Engineer: Which surface does this minibinder cover? The target is a winged helix-turn-helix transcriptional regulator from an unclassified Nakamurella.

Target: MNPAEWISGDEGAVWVAYQRGSQLLERVIDQHLRESADLSHPEFEILSRLAAAPDGRLRMGALAALLVSPKTRLNYQINQLVARGLVTREPHPTDRRGLNTVITGEGTRVFLLAVPGLVQTVRAHVFGILTPGERSSLHTIMARIADNIDPGACL

Starting binder: SDDFKKALKELRKEAEEFFKKNGLSKHLRRIFSNAFRAASKSKDKKEGIKILKEAMKKFFKEFQ

The two are predicted to dock like this:
């Protein structure tokens, strides 16, 4: 849906710019990750969160919350990573109903080798073209929007 | 061995200083710290450390 057709003036212009910019950035990031690591952007983010977690493991609920993702979509993505040997599933040590998703050594390797090119891509397309003031404003704007939608969530 | 642990500790320190110098986040440093710890505990310690060294070389190349 294109709100510029339903909302006129500066609100419509801002919405179109936001939507176009975010979609183009996502495309560039996803294309880079597919070419360099055979990962989608969501798969990279799953590996990132697991790699940062204690002992490389998180429960499905925690991972879903961190990624702001429905569990069904997340489960599908995790299954794709399991099929490639990048993550595994293990019983939770104290909750017999729960499963941990665990990054493997190969998953860590794939993730770590992909990070430098991703950082350079984001710098080239976002931070390299913004002033420090614009970076600060972007941070404030997006944090305010996120807090309005999900108050009290810690990031 | 002590030589292996010493080399691992020095590599970790070099990684941390590099990340700070190049404006890379504390989050990335934590990821490497976790990976170093996992490598030291794995059955395949030499392969794990080799992978980490290759990742560091790529980081140096991309930002140097």
């Amino acid at each position: 849906m294109n709100p510029a057709e339903w909302i006129s003036g500066d609100e419509g212009a801002v919405w179109v710019a936001y939507q176009r910019g975010s979609q183009l950035l996502e495309r560039v990031i996803d294309q880079h990750l597919r070419e360099s690591a055979d990962l989608s952007h969501p798969e990279f983010e799953i590996l990132s969160r697991l790699a940062a977690a204690p002992d490389g493991r998180l429960r499905m609920g925690a991972l879903a919350a961190l990624l702001v993702s429905p569990k069904t979509r997340l489960n599908y993505q995790i299954n794709q990573l399991v099929a490639r040997g990048l993550v595994t599933r293990e019983p939770h040590p104290t909750d017999r109903r729960g499963l941990n998703t665990v990054i493997t050594g190969e998953g860590t390797r794939v993730f770590l080798l992909a990070v430098p090119g991703l950082v350079q891509t984001v710098r080239a397309h976002v931070f390299g073209i913004l002033t420090p003031g614009e970076r600060s404003s972007l941070h404030t704007i997006m944090a305010r929007i996120a807090d309005n939608i999900d108050p009290g969530a810690c990031l | 061995s002590d030589d292996f642990k010493k080399a691992l500790k020095e590599l970790r320190k070099e990684a941390e200083e590099f990340f700070k110098k190049n404006g890379l986040s504390k989050h990335l440093r934590r990821i490497f710290s976790n990976a170093f710890r996992a490598a030291s505990k794995s059955k395949d310690k030499k392969e794990g450390i080799k992978i980490l060294k290759e990742a560091m070389k790529k980081f140096f190349k991309e930002f140097q």

Analyst: A mostly helical, largely nonpolar patch. The binder's second helix lies against target Ala51, Ala52, Phe111 and Leu112, while its third helix and tail run from target Arg109 to Val119. All structures and effects on binding here are a model's plausible guesses, not measurements.

Engineer: What does Phe63His do in the binder's tail?

Analyst: Predicted affinity is lower. Phe63 rests on target Pro116 and Val119, which may suit a smaller, more polar ring less well. The model cannot place this variant reliably.

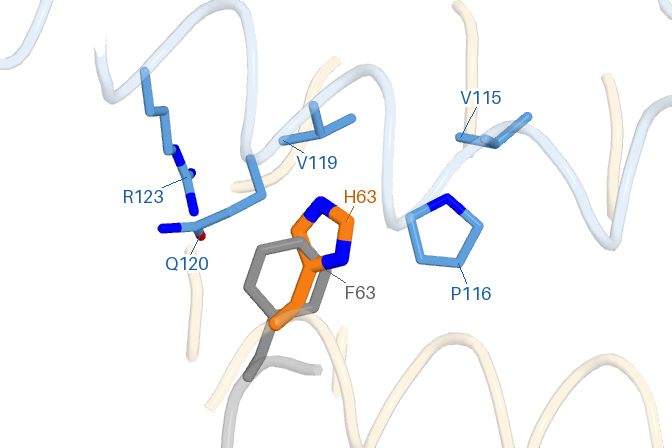
Phe63His overlaid on the earlier pose near target Pro116 and Val119, with the old side chain gray, the new one orange and target residues blue. In every panel, a dashed line is a polar contact in that particular model; only those that persist from model to model count as bonds in the text.

Engineer: And Ile31Met, in the second helix?

Analyst: Computed binding goes down. Ile31 fits against target Ala51, Ala52 and Phe111. With methionine the pose is uncertain, but its longer chain may be hard to accommodate there.

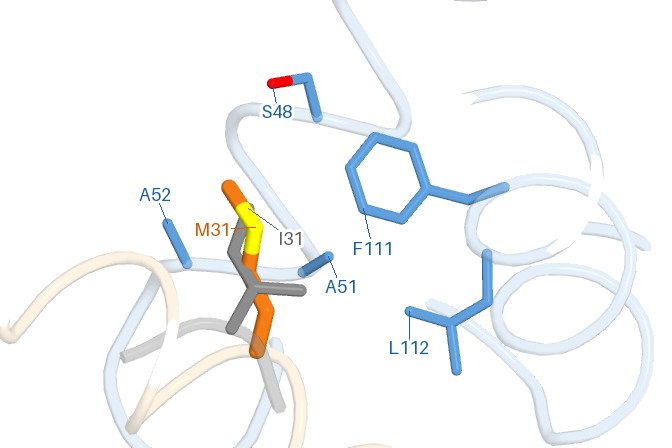
Ile31Met beside target Ala51, Ala52 and Phe111.

Engineer: What about Ala38Met, further along that helix?

Analyst: It is a predicted gain and becomes the working design. Alanine has no consistent partner, whereas methionine reaches target Ile103, plausibly burying more nonpolar surface. Binder Leu28 loses its contact with target Val115 in this pose.

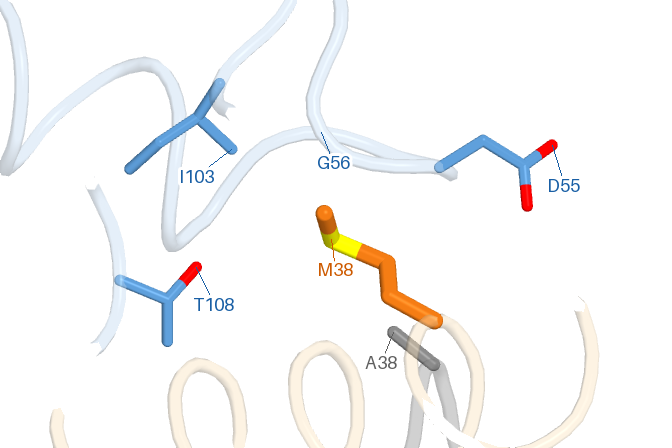
Ala38Met near target Ile103 and Thr108.

Engineer: Then Met38Arg, at the same position?

Analyst: A large predicted loss, with no dependable pose. A charged group is probably a poor substitute for methionine beside the hydrocarbon side chain of target Ile103.

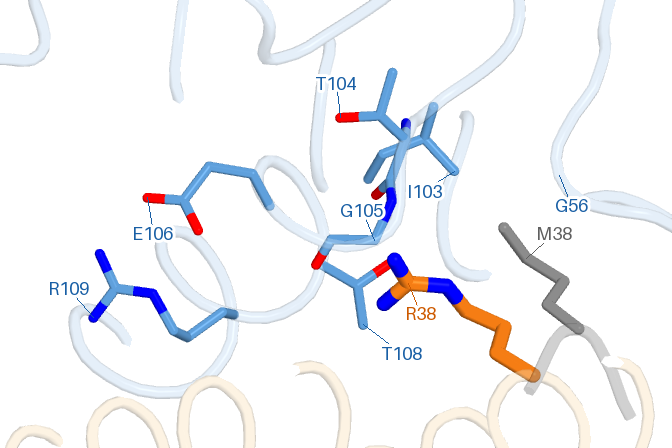
Met38Arg overlaid on the earlier pose near target Ile103, Thr104 and Arg109.

Engineer: How about Arg37His in the second helix with Phe59Leu in the third?

Analyst: That variant is less likely to bind, by the model, and its placement is unclear. Arg37 only grazes target Asp55, while Phe59 covers target Val115 and Pro116. Losing the phenyl ring could matter, but the two effects cannot be separated.

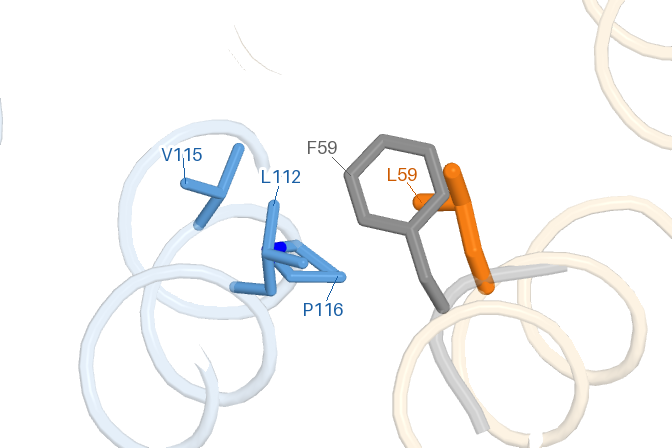
Phe59Leu overlaid on the earlier pose near target Leu112, Val115 and Pro116.

Engineer: What happens with Asn34Ala, midway along the second helix?

Analyst: Predicted affinity is far lower, and no trustworthy pose emerges. Asn34 hydrogen-bonds to the backbone of target Ala51, Ala52 and Ala53. A methyl group cannot do that, so the helix presumably loses an anchor.

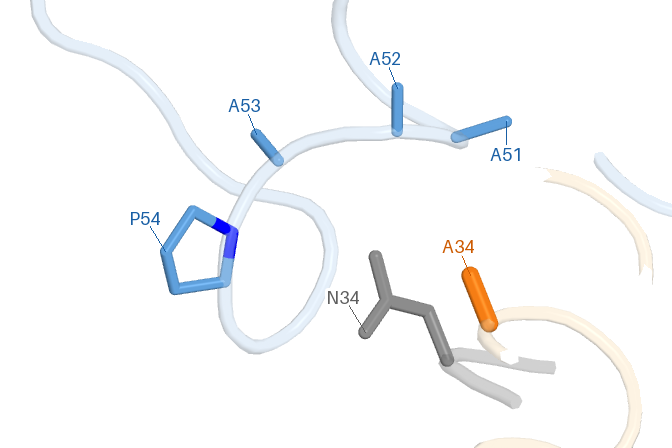
Asn34Ala beside target Ala51, Ala52 and Ala53.

Engineer: And Ile31Val?

Analyst: Computed binding goes up, and valine joins Met38 in the working design. It keeps isoleucine's partners and adds target Leu112, which binder Ala55 releases. Binder His27 now hydrogen-bonds to target Ser48 and touches target Ala52. Given the methionine result, a compact side chain may let this helix settle better.

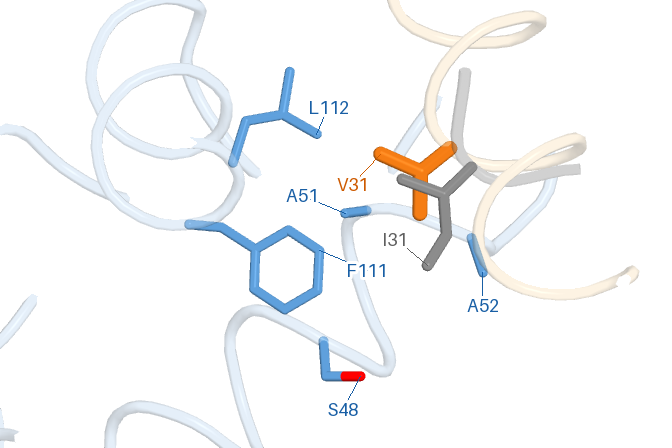
Ile31Val among target Ala51, Ala52, Phe111 and Leu112.

Engineer: What do Leu28Glu and Ala35Ser do together in that helix?

Analyst: They bring a large predicted loss and leave the pose unresolved. In the working design, Leu28 lies on target Val115 and Ala35 just brushes target Thr108. Burying a charge beside valine could be costly, though the serine may contribute too.

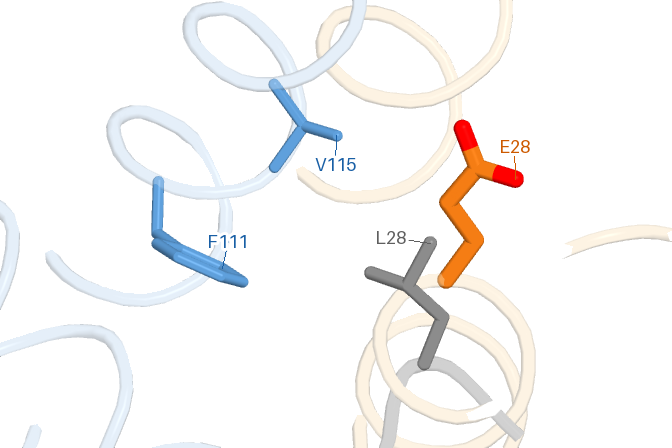
Leu28Glu overlaid on the earlier pose near target Phe111 and Val115.

Engineer: And Ile51Val, in the binder's third helix?

Analyst: Predicted affinity is essentially unchanged, so isoleucine stays. Both side chains lean on target Arg109, suggesting that the extra carbon adds little.

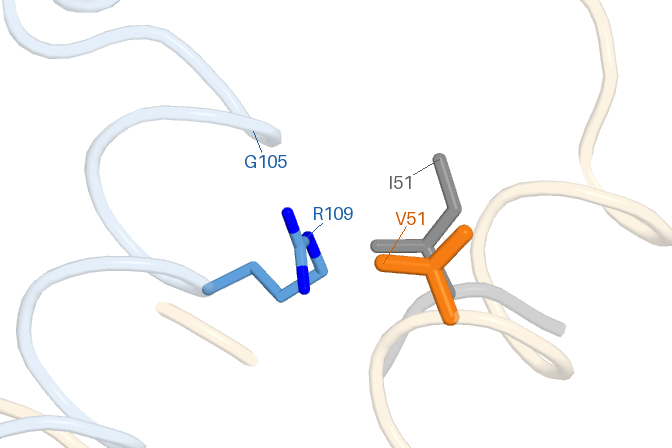
Ile51Val near target Gly105 and Arg109.

Engineer: What about Glu62Leu, at that helix's end?

Analyst: Computed binding goes down sharply. Glutamate touches target Pro116, and leucine adds target Val119 and Gln120. However, binder Leu28 and Val31 part from target Val115 and Leu112, respectively, and binder Lys41 loses a salt bridge to target Asp55. The local packing may come at the expense of the overall fit.

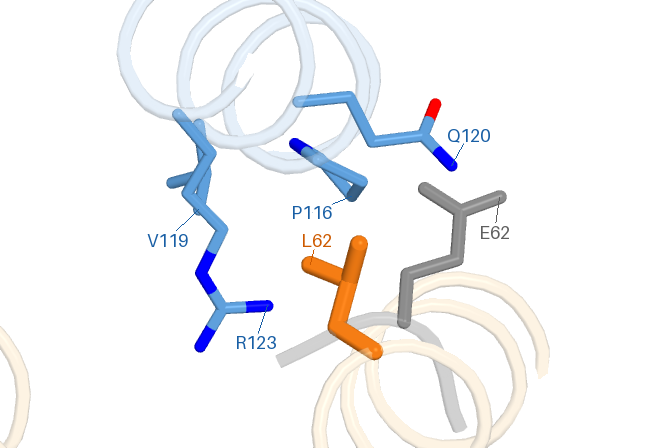
Glu62Leu near target Pro116, Val119 and Gln120, with the old binder overlaid on the new pose.

Engineer: Glu62Val instead?

Analyst: A predicted loss, though smaller. Valine has leucine's partners, and its backbone hydrogen-bonds to target Arg123. Other contacts form, but the same Leu28 and Lys41 contacts disappear, as does the bond from binder Asn34 to target Ala52.

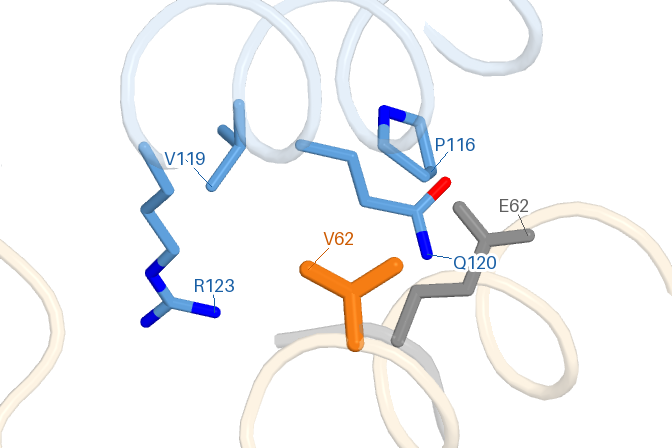
Glu62Val near target Val119 and Arg123, with the old binder overlaid on the new pose.

Engineer: And Glu62Ile?

Analyst: Much less likely to bind, by the model, so glutamate stays. Isoleucine makes valine's local contacts and, despite gains elsewhere, sheds the same distant ones as leucine. In this working design, nonpolar residues here seem to disturb the second helix's fit.

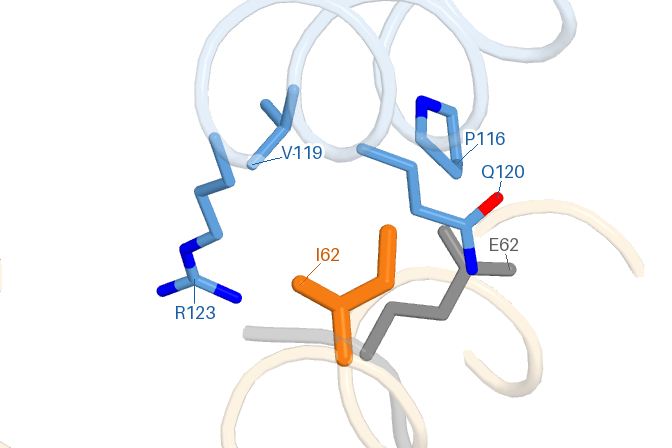
Glu62Ile near target Gln120 and Arg123, with the old binder overlaid on the new pose.

Engineer: What of Arg37Lys in the second helix with Ala55Ile in the third?

Analyst: Predicted affinity is far higher, and both enter the working design. Lys37 has no regular partner. Ile55 trades alanine's contact with target Arg109 for target Leu112 and Leu113. Binder Glu54 gains a salt bridge to target Arg109 and touches Leu113, and the backbone of binder Glu62 bonds to target Gln120. Some contacts lapse, including binder Met38's with target Ile103. Filling space beside the leucines is a plausible cause, but neither edit appears alone.

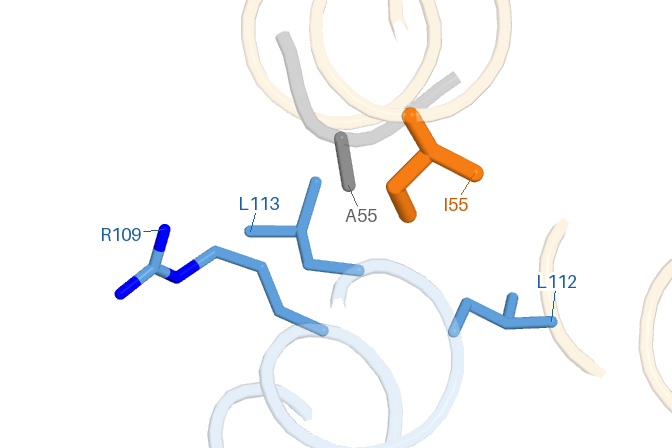
Ala55Ile beside target Arg109, Leu112 and Leu113.

Engineer: How do Ile55Trp and Lys58Leu fare, both in the third helix?

Analyst: Computed binding goes down steeply. Tryptophan keeps target Leu112 but leaves Leu113 for Thr108 and Arg109. Leu58 retains lysine's contact with target Leu113 but misses Pro116, and binder Glu54 loses its salt bridge. The bulky ring may crowd the site, although either edit could be responsible.

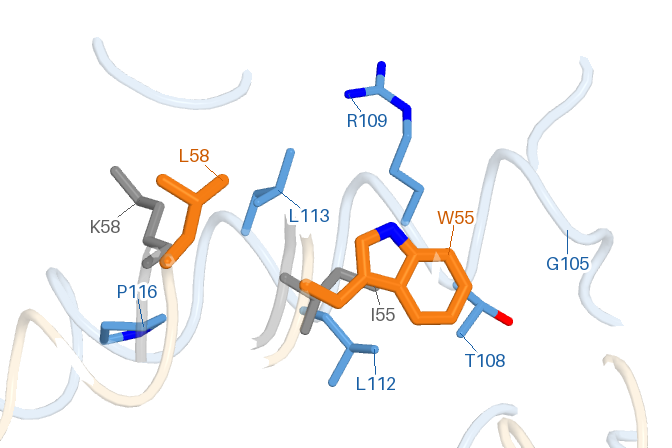
Ile55Trp and Lys58Leu near target Arg109, Leu112, Leu113 and Pro116.

Engineer: And His27Leu, early in the second helix?

Analyst: The predicted loss is large. Leucine still touches target Ala52 but cannot replace histidine's hydrogen bonds to the side chain and backbone of target Ser48. That polar pairing appears to matter.

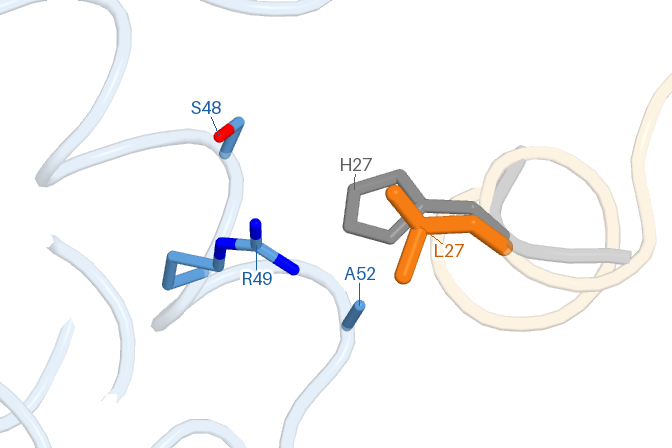
His27Leu beside target Ser48, Arg49 and Ala52.

Engineer: What about Met56Leu with Glu62Val, in the third helix?

Analyst: Computed binding holds about level, and neither is kept. Neither residue at position 56 consistently meets the target. Val62 swaps the backbone bond to target Gln120 for one to Arg123 and touches Pro116, Val119 and Gln120, while binder Glu54 loses its salt bridge. Valine's earlier cost may therefore depend on the surrounding design, or Leu56 may offset it.

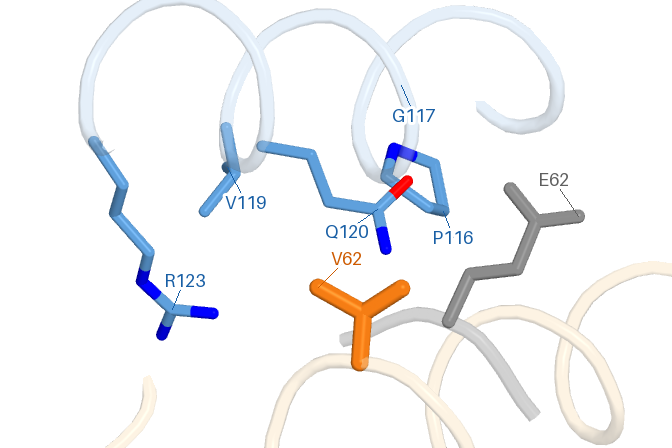
Glu62Val near target Pro116, Val119, Gln120 and Arg123.

Engineer: Which design comes out best overall?

Analyst: The one carrying Ile31Val, Arg37Lys, Ala38Met and Ala55Ile. Its predicted affinity is far higher than the starting binder's, and its interface is modelled with confidence.

Final binder: SDDFKKALKELRKEAEEFFKKNGLSKHLRRVFSNAFKMASKSKDKKEGIKILKEIMKKFFKEFQ

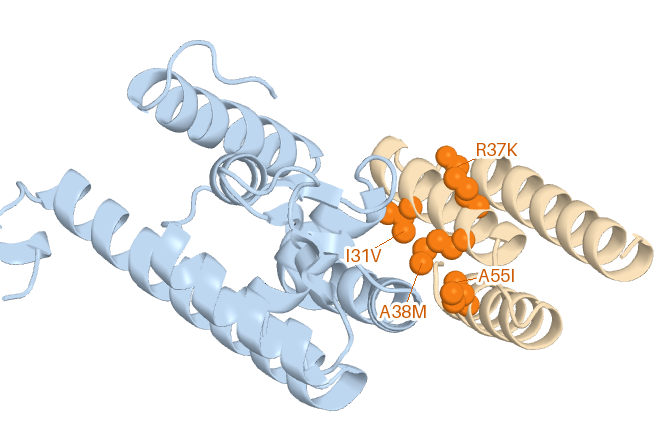
The whole final complex, with the target pale blue, the binder pale orange and side chains that differ from the start as orange spheres.

Engineer: So what does this target want from a binder?

Analyst: The predictions favor a fitted nonpolar core with polar anchors. On the binder, that means compact Val31 against target Ala51, Ala52 and Phe111, and probably Ile55 against target Leu112 and Leu113. Binder Leu28, Phe59 and Phe63 cover the patch around target Val115 and Pro116. Methionine suits binder position 38, where it ends up beside target Thr104. Binder His27 and Asn34 supply hydrogen bonds to target Ser48 and the nearby backbone, while binder Glu54 pairs with target Arg109.

They disfavor removing those hydrogen bonds, or placing methionine at 31, arginine at 38 or histidine at 63. Paired edits also cast doubt on charge at 28 and great bulk at 55. Nonpolar replacements for Glu62 add local contacts without any predicted gain.